A protein surface that mixes nonpolar and charged side chains poses a double problem: a binder must shield the greasy groups from water without stranding a charge where it has no partner. Here that surface belongs to a response regulatory domain-containing protein from a Verrucomicrobiota bacterium, and the binder is a nanobody. All structures and effects on binding come from computation, not measurement.

Target sequence: MSDHILVVDDEAPTRELLSIYFKRRGCTVSTASTGADALRLVNELPIHLVILDINLGEKASGLDLLEPIKKSRPNVPIILFSGIGLDEKTLQEARQKGAVGYLNKTQPLDQMWAEVQRALHV

Starting nanobody: EVQLVESGGGLVQPGGSLRLSCTTSTSFTSFMLAGWYRQAPGKQRELVASILSDDGTSYADSMKGRFTISRDNARNTVFLEMNNLTTEDTAVYYCNAVFSGQGGKNLSYWGQGTQVTVSS

Numbering is sequential along each chain and follows no antibody scheme. Substitutions are always in the nanobody, and each mutant is built on and compared with the best design so far, called the working design.

The first mutant changes Leu33 to Thr in CDR1. The starting nanobody has no reliable placement on the target, so the leucine has no assignable contacts. The substitution is predicted to diminish binding and is dropped. The mutant cannot be placed reliably either, which leaves the result unexplained.

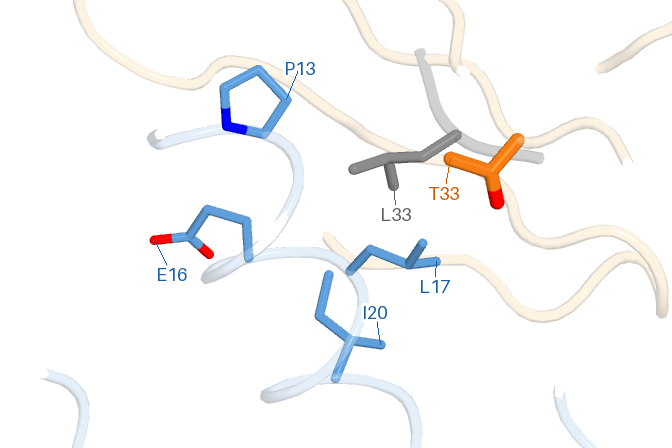
Leu33 to Thr, with the old side chain gray, the new one orange and target Pro13, Glu16, Leu17 and Ile20 blue. Dashes in these pictures mark polar contacts in a single prediction; a bond that most other predictions lack is treated as absent in the text.

Met32 to Lys alters the neighboring CDR1 residue, whose contacts are equally unknown. This is predicted to boost binding, and the mutant becomes the working design. The nanobody now takes up a defined position, with Lys32 against target Leu17. Lysine's hydrocarbon stem may cover the leucine while its charged tip stays hydrated.

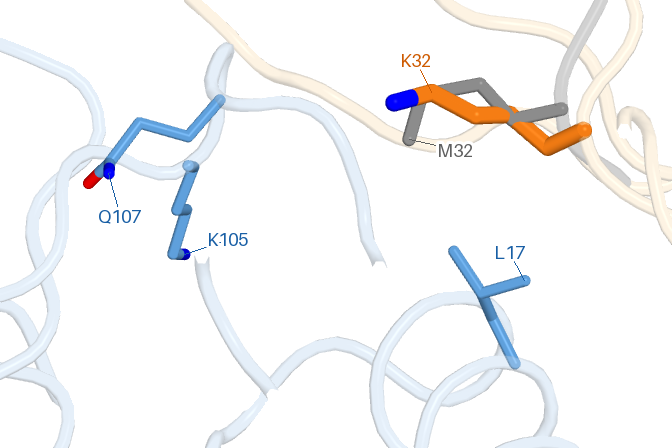
Met32 to Lys, with target Leu17, Lys105 and Gln107.

In CDR3, Asn96 to Ser is paired with Ser108 to Leu. Asn96 has no consistent partner, while Ser108 rests on target Pro13. The pair is predicted to diminish binding and is not kept. The binding mode becomes uncertain again. Leucine may be too long for the space beside the proline, although the loss of Asn96 could equally be responsible.

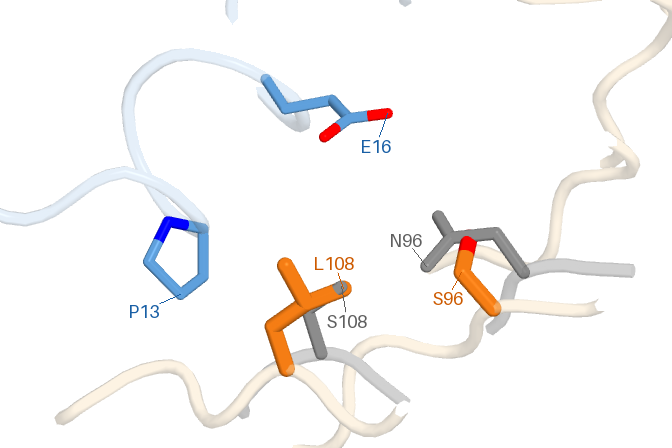
Ser108 to Leu and Asn96 to Ser, with target Pro13 and Glu16.

Asp54 to Tyr in CDR2 comes with Gly103 to Tyr in CDR3. The aspartate forms a salt bridge with target Arg24, and the glycine grazes target Gly83. Predicted binding diminishes, so the working design stands. No dependable arrangement emerges for this mutant. Losing the charge pair is a plausible cause, as is crowding where the glycine was.

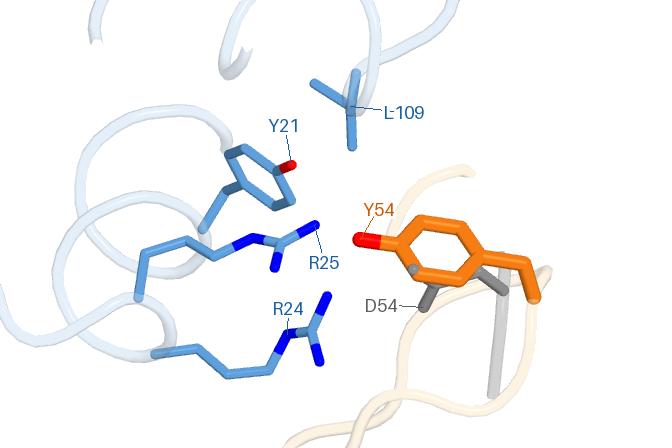
Asp54 to Tyr, laid onto the earlier design's pose, with target Tyr21, Arg24, Arg25 and Leu109.

The next mutant combines Gly56 to Tyr in CDR2 with Ser108 to Val. Gly56 only brushes target Arg24, and Ser108 lies against target Pro13. Together they are predicted to boost binding, and both are carried forward. Tyr56 covers target Ile20 and Arg24, while Val108 keeps the proline contact.

The nanobody also shifts. Its Leu33 and Leu47 gain target Glu16, and its Tyr37 gains target Ala12. In exchange, Leu33 leaves target Ile20, Leu52 leaves target Tyr21, and Asn106 loses a hydrogen bond to target Thr14. An aromatic ring suits isoleucine and arginine, and compact valine suits proline, but neither substitution can be credited alone.

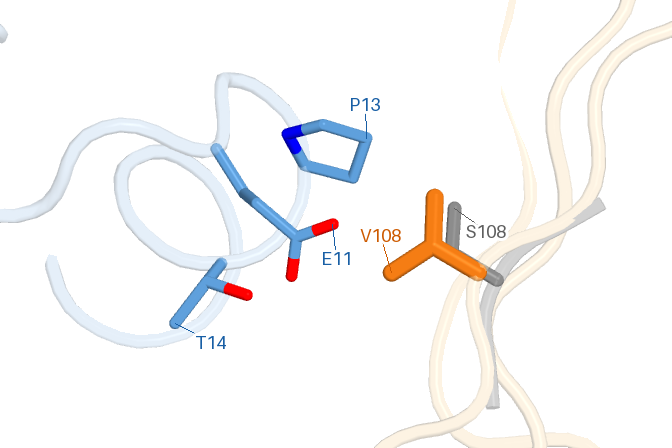
Ser108 to Val, with the old binder laid onto the new pose beside target Glu11, Pro13 and Thr14.

Gly104 to Asn and Lys105 to Ile change adjacent CDR3 residues. Both lightly touch target Thr106, and the glycine also skims the target's own Lys105. Binding is predicted to stay about the same, and neither is adopted. Asn104 hydrogen-bonds to the backbone of target Thr106, and both new residues lie against that threonine. These contacts may only repay the cost of displacing water and ordering the loop.

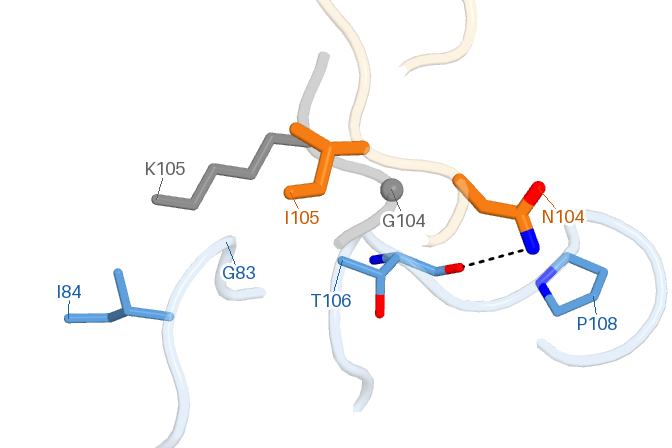
Gly104 to Asn and Lys105 to Ile, with target Gly83, Ile84, Thr106 and Pro108.

Asp54 to Trp and Val108 to Gln replace, respectively, the salt-bridge partner of target Arg24 and a residue resting on target Pro13. The combination is predicted to diminish binding sharply and is set aside. The nanobody no longer settles convincingly on the target. Tryptophan cannot supply the negative charge, and glutamine is longer and more polar than valine, so either could contribute.

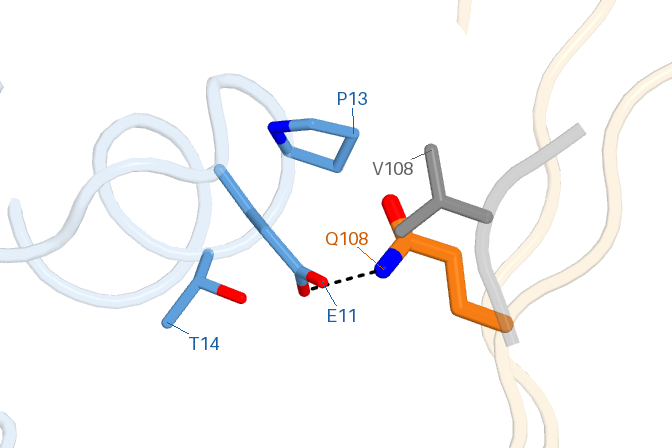
Val108 to Gln, with target Glu11, Pro13 and Thr14.

Within CDR3, Ser100 to Pro accompanies Asn106 to Ala. The serine has no lasting contact, and the asparagine just reaches target Leu17 and Lys105. A boost in binding is predicted, and both enter the working design. Neither new residue holds onto the target in this structure. However, the nanobody's Lys32 gains a hydrogen bond to the backbone of target Lys105, and its Tyr37 and Val98 close onto target Pro13. The benefit therefore seems indirect, perhaps through a stiffer or better-seated loop.

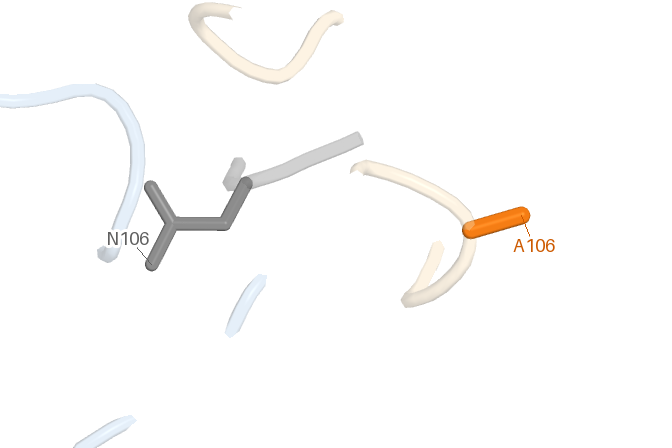
Asn106 to Ala, with the old binder laid onto the new pose and no target residue near enough to draw.

In the same loop, Gln102 to Pro and Lys105 to Arg replace residues that currently make no steady contact. Predicted binding is essentially unchanged, and the working design stays. Pro102 grazes target Gly83, while Arg105 lies against that glycine and shares a backbone hydrogen bond with it. Pro100 meets target Thr106, and the Gly104 backbone bonds to target Lys105 and Thr106, but Lys32 loses its bond to target Lys105. The gains and losses may simply cancel.

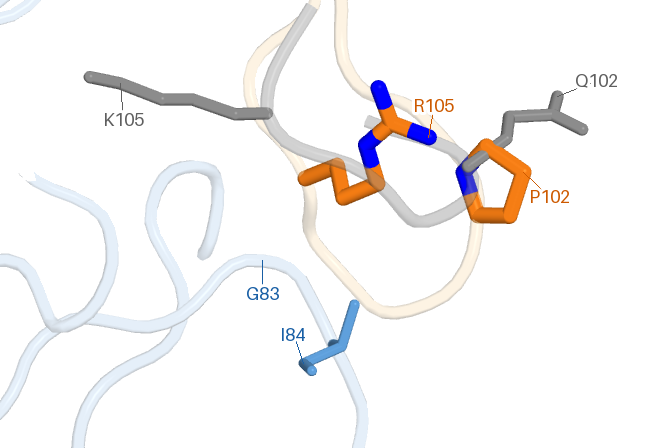
Lys105 to Arg and Gln102 to Pro, with the old binder laid onto the new pose beside target Gly83 and Ile84.

Asp54 to Pro and Ser58 to Pro both fall in CDR2, where the aspartate pairs with target Arg24 and the serine sits against target Ile20. This mutant is predicted to diminish binding and is discarded. Neither proline engages the target consistently, and the nanobody's Ser50 loses its packing against target Glu16. The missing salt bridge probably matters, though the prolines may also distort the backbone.

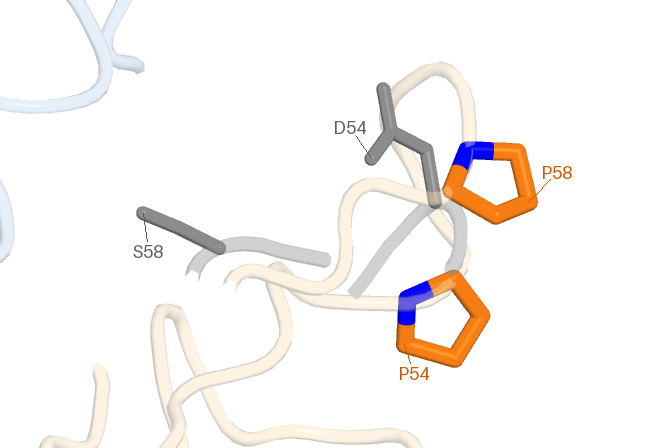
Ser58 to Pro and Asp54 to Pro, with the old binder laid onto the new pose and no target residue within drawing range.

Another mutant joins Tyr56 to Asn with Asn96 to Phe. Tyr56 covers target Ile20 and Arg24, and Asn96 by now contacts target Pro13. Binding is predicted to diminish greatly, so both residues stay as they are. The mutant yields no trustworthy complex. Asparagine probably cannot replace the ring's broad surface, and phenylalanine may crowd the proline, but the two effects cannot be separated.

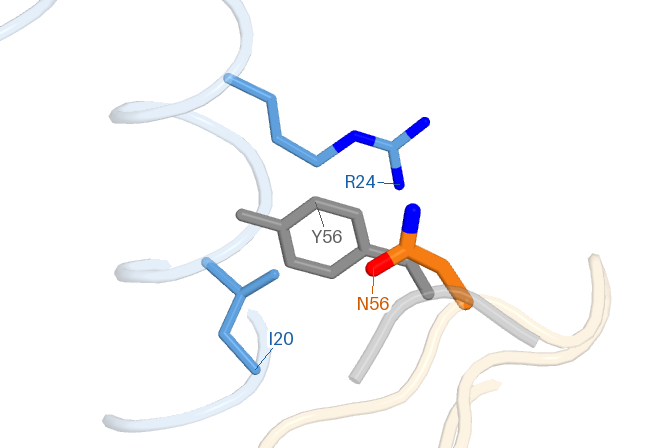
Tyr56 to Asn, with target Ile20 and Arg24.

Leu33 to Gly is tested with Leu52 to Phe. Leu33 touches target Pro13, Glu16 and Leu17, while Leu52 in CDR2 touches target Ile20 and Arg24. The prediction is strongly diminished binding, and the pair is rejected. Phe52 spreads across target Leu17, Ile20, Tyr21 and Leu109, and Val98 gains target Leu17. Yet Gly33 scarcely reaches that leucine, Lys32 loses it, and Ser50 loses both its hydrogen bond and its packing with target Glu16. Glycine likely leaves a central cavity, and the larger ring may displace its neighbors.

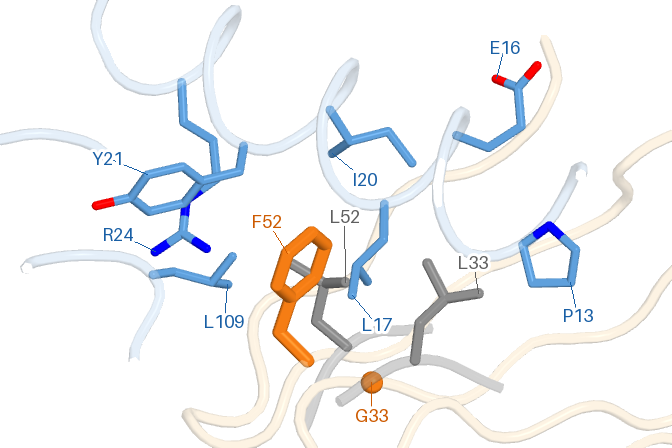
Leu52 to Phe and Leu33 to Gly, with target Pro13, Glu16, Leu17, Ile20, Tyr21, Arg24 and Leu109.

In CDR2, Leu52 to Met comes with Asp55 to Gly. The leucine lies on target Ile20 and Arg24, and the aspartate has no regular partner. These substitutions are predicted to boost binding, and both are retained. Met52 keeps the same partners, while Ser50 loses packing against target Glu16, so the contacts do not explain the gain. Flexible methionine may fit more comfortably, or glycine may relax the turn.

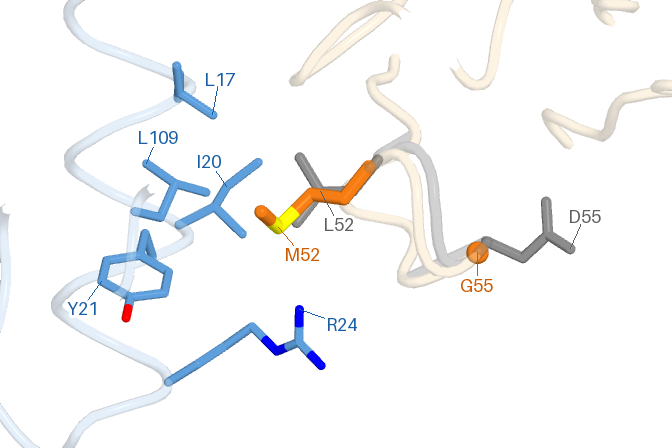
Leu52 to Met and Asp55 to Gly, with target Leu17, Ile20, Tyr21, Arg24 and Leu109.

Lys105 to Glu reverses the charge of a CDR3 residue that now skims target Gly83, Ile84 and Thr106. It is predicted to diminish binding severely, and the lysine stays. Glu105 lies against target Gly83 with a backbone hydrogen bond, much as arginine does there. Ser50 regains packing with target Glu16 and Ser58 hydrogen-bonds to it, while Met52 loses target Arg24. Because the mutants carrying isoleucine or arginine here are tolerated, the negative charge is the likely liability, though the contacts do not show why.

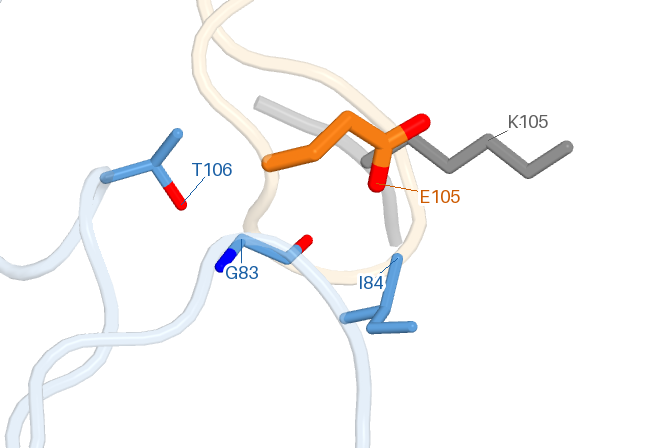
Lys105 to Glu, with target Gly83, Ile84 and Thr106.

Phe99 to Ile changes a CDR3 residue that sits against target Thr14, Leu17 and Lys105. Predicted binding is greatly diminished, and phenylalanine is kept. Ile99 makes no sustained contact with the target. Hydrophobicity alone appears insufficient here, since the shorter, branched side chain lacks the ring's reach and flat face.

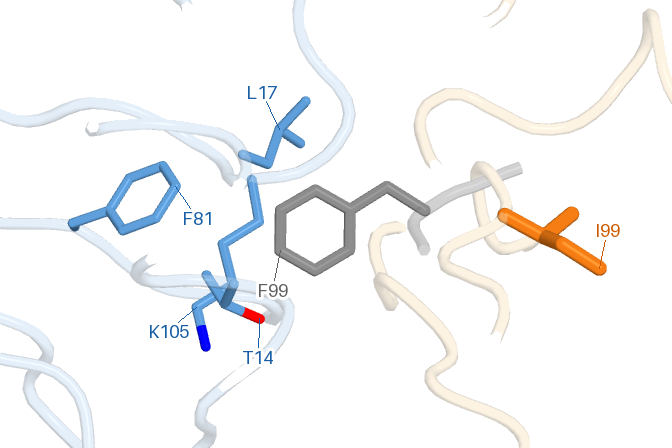
Phe99 to Ile, with target Thr14, Leu17, Phe81 and Lys105.

The best design overall carries Met32 to Lys, Leu52 to Met, Asp55 to Gly, Gly56 to Tyr, Ser100 to Pro, Asn106 to Ala and Ser108 to Val. Together these are predicted to boost binding greatly over the start, with a confidently modelled interface.

Final nanobody: EVQLVESGGGLVQPGGSLRLSCTTSTSFTSFKLAGWYRQAPGKQRELVASIMSDGYTSYADSMKGRFTISRDNARNTVFLEMNNLTTEDTAVYYCNAVFPGQGGKALVYWGQGTQVTVSS

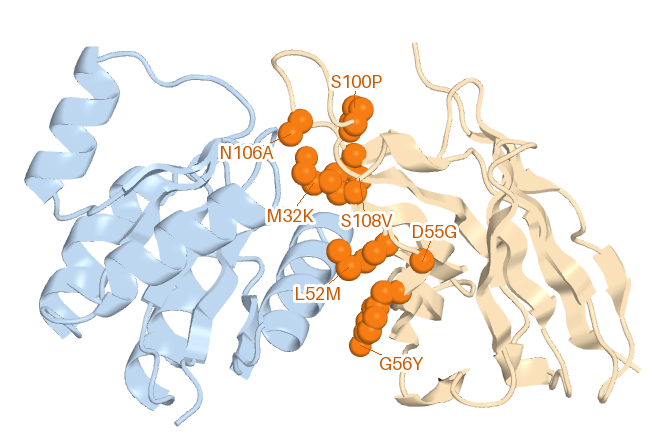
The whole final complex, with the target pale blue, the nanobody pale orange and side chains that differ from the start as orange spheres.

The predictions favor a binder that covers the target helix from Ala12 to Arg24. At one end, target Pro13 is surrounded by the nanobody's Asn96, Val98 and compact Val108, along with framework Tyr37 and Trp110. In the middle, target Leu17 takes the long side chain of Lys32, aliphatic Leu33 and aromatic Phe99, while target Glu16 takes packing from Leu33 and Leu47 and a hydrogen bond from Ser50. At the other end, target Ile20 and Arg24 suit nonpolar Met52 and aromatic Tyr56, with Ser58 against the isoleucine and acidic Asp54 paired with the arginine. Single substitutions support Lys32 and Phe99 directly, whereas the preferences at nanobody positions 52, 54, 56, 96 and 108 rest on paired changes.

The predictions disfavor removing the rings at nanobody positions 56 and 99, shrinking Leu33, giving up Asp54, lengthening the side chain at 108 or placing glutamate at 105. Extra contacts with the target loops around Gly83 and Thr106 bring no predicted gain in these mutants, so the designs favored are those that keep the helix covered and its charges partnered.